Biochemist: The target is a bacterial methylmalonyl-CoA mutase, with this sequence: MVKRTEQRIKVLVTKVGLDGHDRGIKVVASMLKEAGMEVLYLGMYQTPESIVRAAIDEDVDVIGLSYLSGEHLIFTPKIVEEMKKNGLEDILLIAGGTFPAEDIPTMEKMGIDKVFRAGTLTDEFVQYIVGNLKR

The starting binder is a nanobody, numbered sequentially along its chain: QVQLQESGGGLVQAGGSLRLSCKASGITVSDYTMTWYRQAPGKERELVALILETGRTNTVDSVKGRFTISRDNVQNTVYLEMNNLKPEDTAVYYCNALNVLRRLNYWGQGTQVTVSS

Predicted structure:
């Protein structure tokens, strides 16, 4: 079996909930691929359960959540709980999108490793991921 | 043994300029994404500017137009040219070398920049 450190960093990138907009998340996915990561893009309309199932099936290193419609406080604890149920605490969980900046400490207390503000450079995502991998 | 050695920090008046250097040994800087970070007391470390292996650069909005990252492959050194310095630029500045494919991540010890008004 190939050692994990000999493989590309694998990132699952997804929208959460009923948000139908996917243009920004496709740009993020493309830029992560350009940086040398392997990206699984789940797209839109994902549930906590479908996200975690994909993370298990693809053996990802990172889950990246994109929030656009204010569902971040509802879905974040559900995704974290689902990850705990499946023993995935060693996967890096990050989030970005459009939500009030004052909610960032709450999201991080819920279990997100890092929340990125709107307008964050994709290079900052790359640096954070490589510097903070749990796996 | 990989080492990143920052230099060029110090005390400077607001509106002044400094050039930070990050001399690398044990790696070739053009094989890495080279990044300057800074950390002020009581704050999280933040990205300032980076230069990719290809030579493409990126700089955060708060310092865009004032700071410039560059690389000298002959000297194996990365620079941060800081102009029009402000008191809010006061921080320890760190050099970082990152190779995503090899998962190699090296840090320097940091150099203090203090900007007085």
């Amino acid at each position: 079996m190939v050692k994990r450190t000999e493989q590309r960093i694998k990132v699952l990138v997804t929208k959460v909930g009923l948000d139908g907009h996917d243009r920004g998340i496709k740009v993020v996915a493309s830029m992560l691929k350009e940086a040398g990561m392997e990206v699984l893009y789940l797209g839109m309309y994902q549930t906590p359960e479908s996200i975690v199932r994909a993370a298990i099936d693809e053996d990802v290193d990172v889950i990246g959540l994109s929030y656009l419609s204010g569902e971040h406080l509802i879905f974040t604890p559900k995704i974290v709980e689902e990850m705990k149920k499946n023993g995935l605490e060693d996967i890096l969980l990050i989030a970005g999108g459009t939500f009030p900046a004052e909610d960032i400490p709450t999201m991080e207390k819920m279990g997100i490793d890092k929340v990125f503000r709107a307008g964050t450079l994709t290079d900052e995502f790359v640096q954070y991921i490589v510097g903070n991998l749990k796996r | 043994q990989v080492q990143l050695q920052e230099s060029g920090g110090g005390l400077v008046q607001a509106g002044g300029s400094l050039r930070l250097s990050c001399k690398a040994s044990g790696i070739t800087v053009s094989d890495y994404t080279m990044t300057w970070y800074r950390q002020a007391p009581g704050k999280e470390r933040e990205l300032v500017a980076l230069i990719l292996e290809t030579g493409r650069t990126n700089t955060v909005d708060s310092v865009k137009g004032r700071f410039t990252i560059s690389r000298d492959n002959v000297q194996n050194t990365v620079y941060l040219e800081m102009n029009n310095l402000k008191p809010e630029d006061t921080a320890v500045y760190y050099c970082n070398a990152l190779n995503v494919l090899r998962r190699l991540n090296y840090w320097g010890q940091g150099t203090q920049v203090t900007v007085s008004s």

Structural biologist: Every structure and outcome here is computed, so each verdict comes from a prediction rather than an assay.

Biochemist: The first candidate carries Asn58→His in CDR2 and Arg103→Gly in CDR3. Asn58 hydrogen-bonds to target Asp123. Arg103 forms a salt bridge with target Asp61, hydrogen-bonds to the backbone of Arg4 and Gln7, and packs against Thr5, Ile9 and Leu133. Is this binder likely to be stickier?

Structural biologist: No, likely less sticky, and it has no reliable pose. Glycine removes the side chain behind all those arginine contacts, though His58 could also contribute. The starting design remains our template, the best so far.

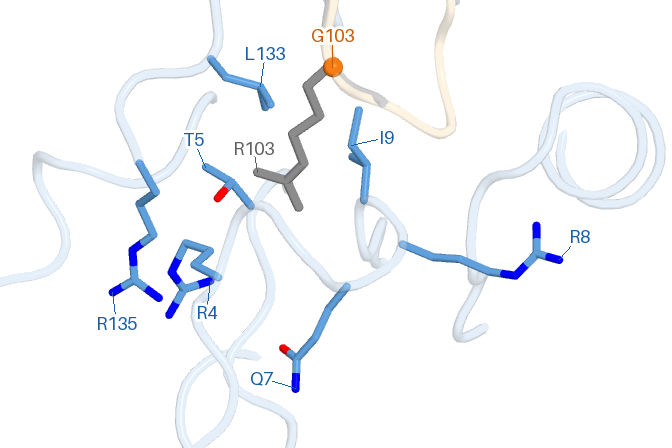
Arg103→Gly laid onto the template's pose near target Arg4, Gln7 and Ile9, with the old side chain gray, the new residue orange and target residues blue. Here and below, any dashes link polar atoms that lie close in one sampled model; the text goes by what most predictions agree on, which may be fewer bonds.

Biochemist: Would Thr59→Arg with Leu101→Thr disrupt binding? Thr59 in CDR2 has no steady contact, and Leu101 in CDR3 rests on target Arg8 and Gly36.

Structural biologist: No, predicted binding improves, and this becomes the template. Arg59 grazes target Leu121, Thr101 keeps the Gly36 contact, and binder Val100 gains packing on target Ala35. A smaller residue at 101 may let the loop settle, but either substitution could be responsible.

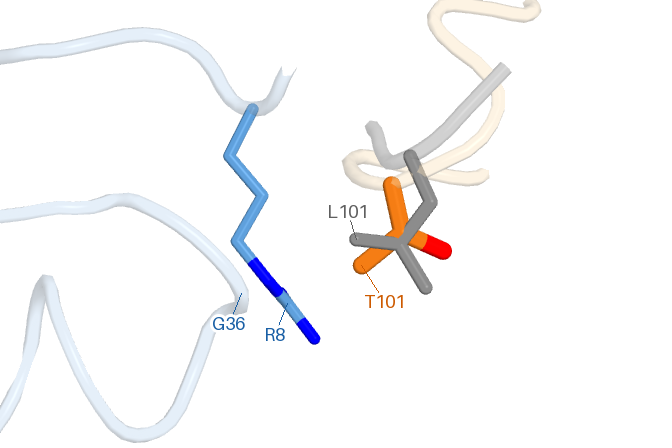
Leu101→Thr beside target Arg8 and Gly36.

Biochemist: Is Leu98→Ile with Arg103→Ala worth pursuing? Leu98 in CDR3 lies against target Gln127 and Val130, while Arg103 holds target Asp61 and the nearby backbone.

Structural biologist: No, it is predicted to bind far worse, with no dependable placement. Alanine cannot supply arginine's charge or hydrogen bonds, and isoleucine's branch near the backbone may fit poorly.

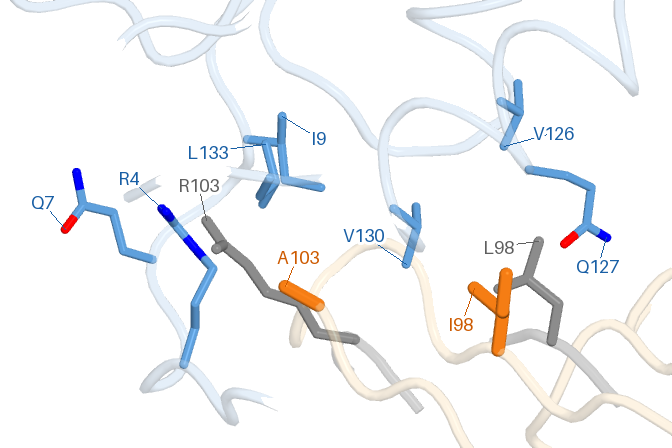
Arg103→Ala and Leu98→Ile with target Arg4, Ile9, Gln127 and Val130.

Biochemist: Next come Asn96→Thr, at a CDR3 position brushing target Gln127, and Arg103→Met, at the salt bridge. Is this worse than the template?

Structural biologist: Yes, far worse in the prediction, which cannot settle on a pose. Methionine is long but uncharged, suggesting that length alone is insufficient, although Thr96 confounds the comparison.

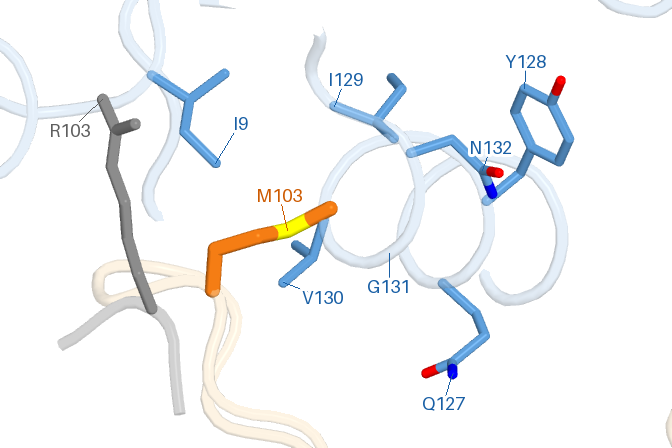
Arg103→Met laid onto the template's pose, with target Ile9, Gln127 and Val130.

Biochemist: Are Leu98→Ile and Val100→Phe likely to make it stickier? Both CDR3 residues touch target Val130; Leu98 also meets Gln127, and Val100 meets Ala35 and Met37.

Structural biologist: No, likely much less sticky, and the binding geometry is uncertain. A phenyl ring may crowd the hydrophobic patch that valine fits, but Ile98 is also a suspect.

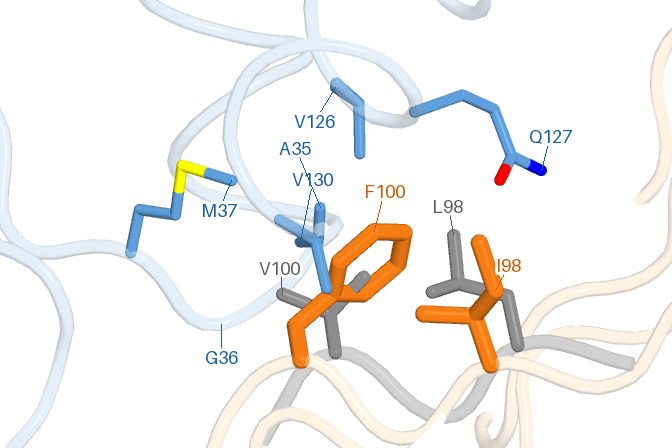
Val100→Phe and Leu98→Ile with target Ala35, Met37, Gln127 and Val130.

Biochemist: Would Arg59→Met with Val100→Ser disrupt binding? Arg59 only skims target Leu121, whereas Val100 sits on that hydrophobic patch.

Structural biologist: Yes, modelled binding is badly disrupted, leaving no trustworthy pose. Serine offers little nonpolar surface to target Met37 and Val130, which seems likelier to matter than the peripheral change at 59.

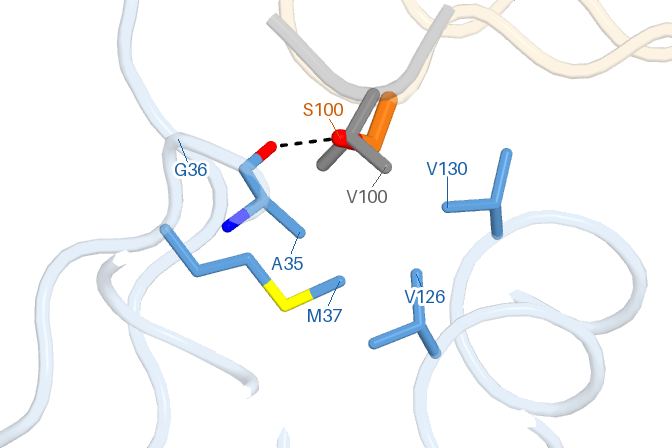
Val100→Ser near target Ala35, Met37 and Val130.

Biochemist: Is Asn58→Lys with Thr101→Ser worth pursuing? In this template, Asn58 packs against target Leu121 and Thr101 against Gly36.

Structural biologist: No, expected binding is far worse, and no convincing complex emerges. Lysine may be too long despite the nearby acidic target Asp123, or serine may lose useful packing. I cannot separate them.

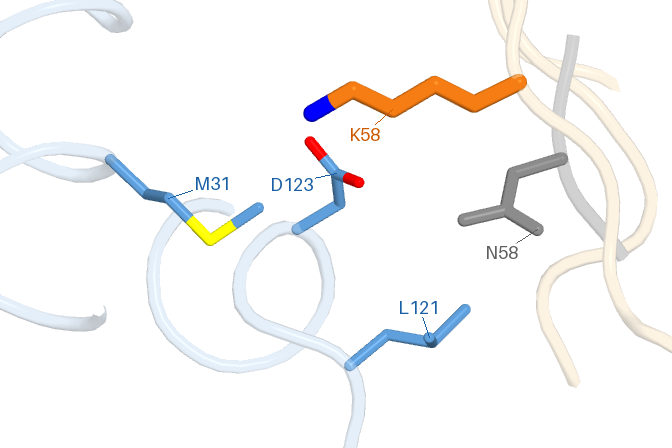
Asn58→Lys near target Met31, Leu121 and Asp123.

Biochemist: Now Leu98→Gln and Thr101→Val. Leu98 packs on target Gln127 and Val130, and Thr101 on Gly36. Is this worse than the template?

Structural biologist: No, it is predicted to be far better and becomes the template. Gln98 keeps the packing and adds hydrogen bonds to target Gln127, including its backbone. Val101 only brushes target Arg8 and Gly36. Binder Thr35 and Asn58 regain hydrogen bonds to target Gln127 and Asp123, while some packing by binder Tyr37, Leu47 and Val100 goes. Glutamine's amide plausibly satisfies polar groups that leucine merely covers, though Val101 may help.

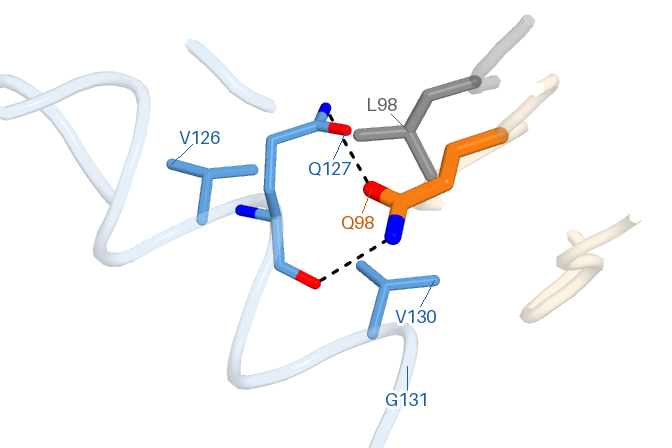
Leu98→Gln with target Val126, Gln127, Val130 and Gly131.

Biochemist: Are Asn99→Asp and Arg103→Asn likely to make it stickier? Asn99 in CDR3 grazes target Val130. Arg103 pairs with target Asp61 and now bonds to the backbone of Arg8 as well as Arg4 and Gln7.

Structural biologist: No, likely much less sticky, with no well-defined pose. Asparagine is neutral and probably too short to span that site, while Asp99 may put a charge near nonpolar surface.

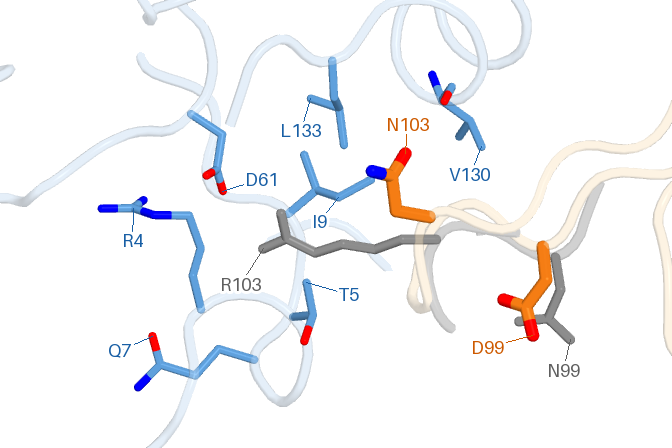
Arg103→Asn and Asn99→Asp laid onto the template's pose, with target Arg4, Gln7, Asp61 and Val130.

Biochemist: Would Thr33→Pro with Leu50→Val disrupt binding? Thr33 in CDR1 lightly touches target Gln127, and Leu50 in CDR2 leans on Asp123.

Structural biologist: Yes, severely, by the prediction, and the binder cannot be placed with confidence. Proline could distort the binder's backbone, and valine may fall short of the target helix.

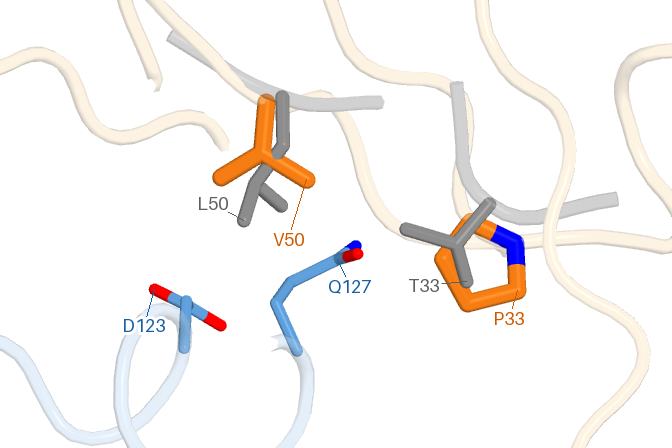
Leu50→Val and Thr33→Pro with target Asp123 and Gln127.

Biochemist: Is Gln98→Leu with Arg103→Gln worth pursuing? Gln98 hydrogen-bonds to target Gln127, and Arg103 links target Asp61 to the backbone around Gln7.

Structural biologist: No, its computed binding is far worse. Leu98 packs without hydrogen bonding. Gln103 still reaches target Ile9 and the Gln7 backbone, but the salt bridge and other backbone bonds disappear. Both losses probably count.

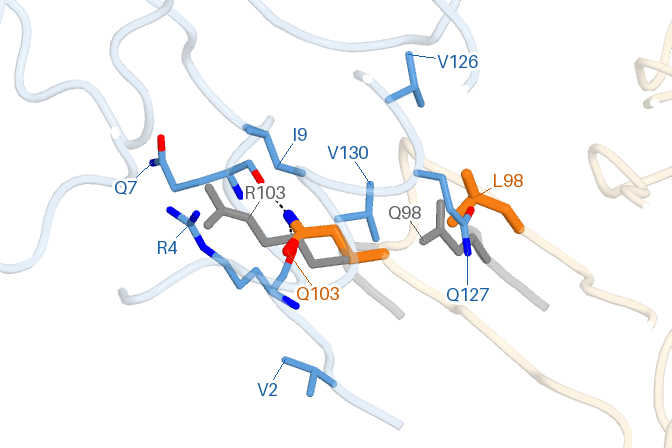
Arg103→Gln and Gln98→Leu with target Gln7, Ile9, Gln127 and Val130.

Biochemist: Is Asn96→Arg with Gln98→Leu worse than the template? Both original residues meet target Gln127, Asn96 faintly and Gln98 through hydrogen bonds.

Structural biologist: Yes, far worse as modelled, and the binder docks differently. Arg96 forms salt bridges with target Glu102 and Asp103, and Leu98 packs on target Pro100. The new ion pairs apparently do not compensate for the original interface.

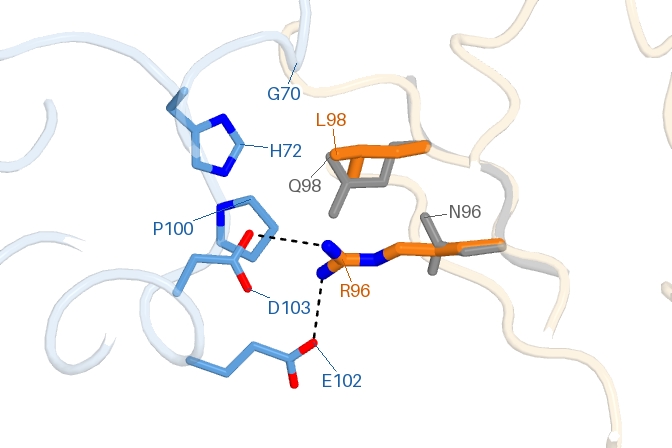
Gln98→Leu and Asn96→Arg, with the old binder laid onto the new pose near target Pro100, Glu102 and Asp103.

Biochemist: Are Arg59→Thr and Gln98→Leu likely to make it stickier? Arg59 brushes target Leu121, while Gln98 bonds to Gln127 and packs on Val130.

Structural biologist: No, likely much less sticky. Thr59 makes no lasting contact, Leu98 only packs, and binder Arg103 loses its bond to the target Arg8 backbone. Val101 is still present, so it appears insufficient by itself. Since Arg59 touches so little, I suspect the missing amide at 98.

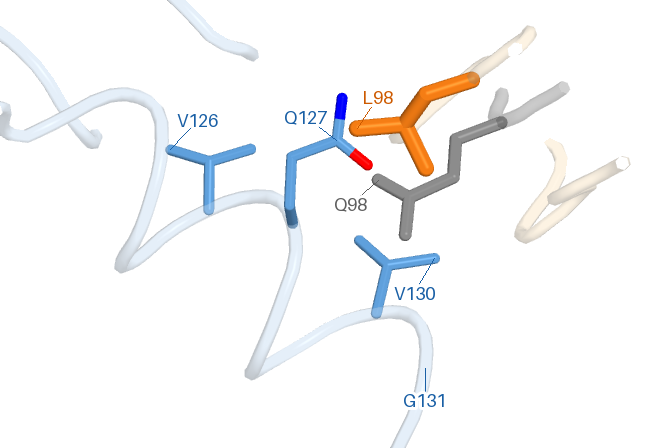
Gln98→Leu against target Gln127 and Val130.

Biochemist: Would Val100→Tyr with Arg103→Leu disrupt binding? Val100 contacts target Met37 and Val130, and Arg103 engages Asp61 and the N-terminal backbone.

Structural biologist: Yes, predicted binding drops sharply and the pose is unresolved. Tyrosine may be too bulky, as phenylalanine may be, and leucine cannot replace arginine's polar contacts.

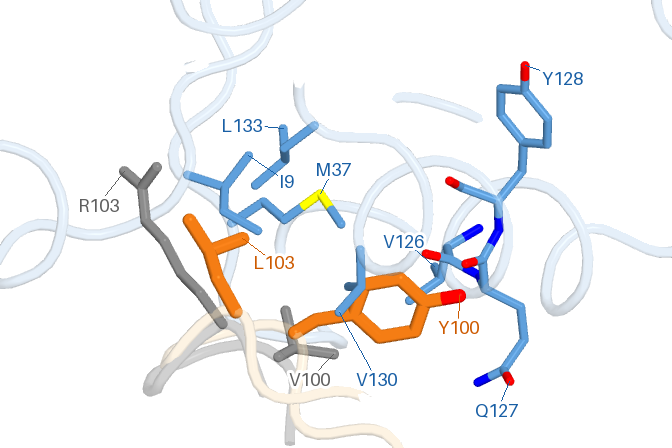
Arg103→Leu and Val100→Tyr laid onto the template's pose, with target Ile9, Met37 and Val130.

Biochemist: Is Gln98→Leu with Val101→Arg worth pursuing? Gln98 bonds to target Gln127, and Val101 skims Arg8 and Gly36.

Structural biologist: No, it is expected to bind far worse. Leu98 touches only target Val130, and binder Thr35 and Asn58 lose their hydrogen bonds. Arg101 packs against target Arg8, bringing positive charges together, so repulsion may add to the loss at 98.

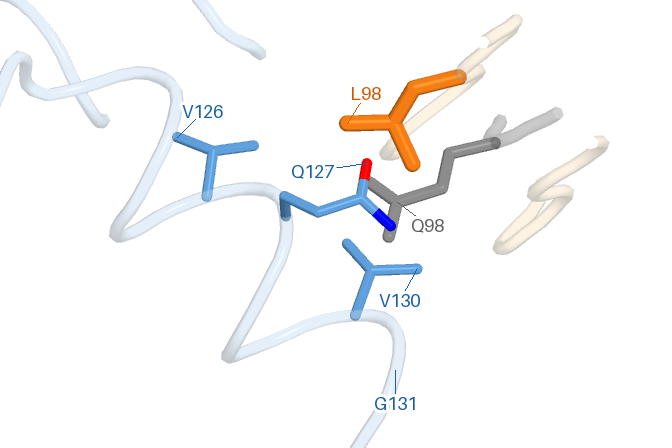
Gln98→Leu near target Val126, Gln127 and Val130.

Biochemist: Now Gln98→Leu with Arg103→Ile, at the residues bonded to target Gln127 and Asp61 respectively. Is this worse than the template?

Structural biologist: Yes, the prediction is far worse. Leu98 packs on target Gln127 and Val130, and Ile103 on Ile9 and Leu133. Both sites remain occupied, which suggests that nonpolar contact cannot stand in for their polar bonds.

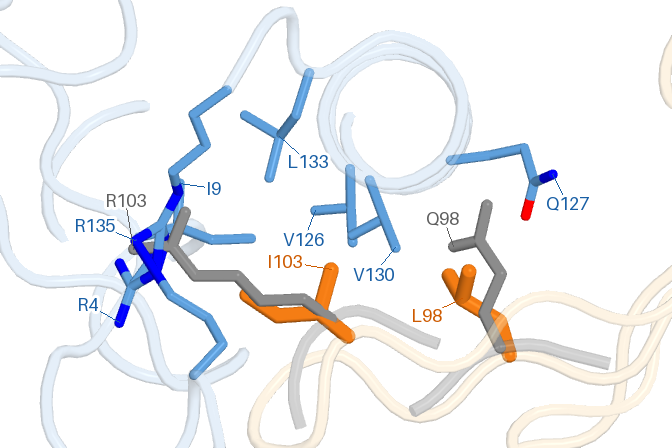
Arg103→Ile and Gln98→Leu with target Ile9, Gln127, Val130 and Leu133.

Biochemist: Are Arg59→Trp and Gln98→Ser likely to make it stickier? Arg59 grazes target Leu121, and Gln98 both packs and hydrogen-bonds at Gln127.

Structural biologist: No, likely about unchanged, so the template stays. Trp59 also just grazes target Leu121, and Ser98 keeps a hydrogen bond to Gln127. Binder Thr33 gains packing there as Thr35 loses its bond. Beside the leucine candidates, this suggests that hydrogen bonding matters more than bulk at 98.

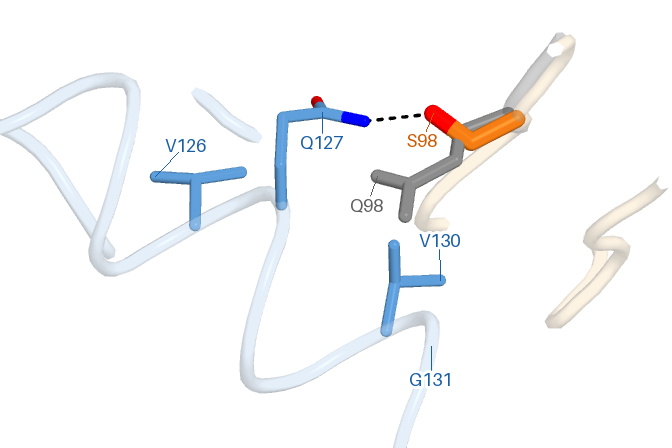
Gln98→Ser near target Gln127 and Val130.

Biochemist: Would Thr35→Leu with Leu104→Ile disrupt binding? Thr35 in CDR1 hydrogen-bonds to target Gln127, and Leu104 in CDR3 lightly contacts Val130.

Structural biologist: Yes, computed binding suffers greatly. Ile104 makes the same light contact, but Leu35 packs against target Gln127 and binder Gln98 loses a hydrogen bond there. The Ser98 candidate tolerates losing Thr35's bond, so leucine's disturbance of its neighbor may matter more.

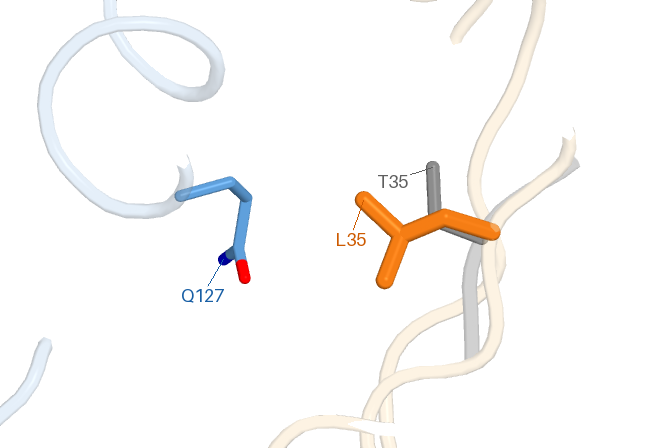
Thr35→Leu beside target Gln127.

Biochemist: Which design is best overall?

Structural biologist: The template carrying Thr59→Arg, Leu98→Gln and Leu101→Val. It is predicted to bind far better than the start, with a moderately confident interface. Its sequence is: QVQLQESGGGLVQAGGSLRLSCKASGITVSDYTMTWYRQAPGKERELVALILETGRTNRVDSVKGRFTISRDNVQNTVYLEMNNLKPEDTAVYYCNAQNVVRRLNYWGQGTQVTVSS

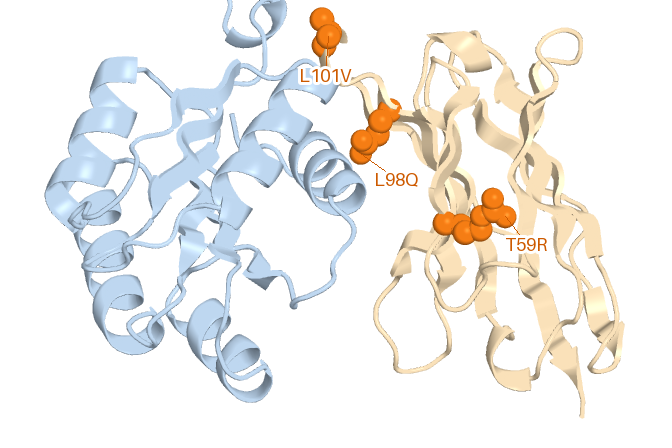
The final complex, with the target pale blue, the binder pale orange and side chains that differ from the start as orange spheres.

Biochemist: What does this target want from a binder?

Structural biologist: The predictions favor an interface centered on CDR3. They favor arginine at binder position 103, reaching target Asp61 and the N-terminal backbone, and a hydrogen-bonding residue at 98, glutamine or possibly serine, facing target Gln127. Small, polar Thr35 suits the space beside it, and compact, nonpolar Val100 suits target Met37 and Val130.

Around that core, binder Leu50 and Asn58 meet target Asp123 and Asn105 rests on target Gly131, while framework Leu47 packs on target Glu124 and Glu44 pairs with target Lys114. Position 59 looks more permissive.

The predictions disfavor replacing Arg103, leucine at 35 or 98, aromatics or serine at 100, and positive charge at 101 beside target Arg8. Because the substitutions all come in pairs, each individual preference remains an inference.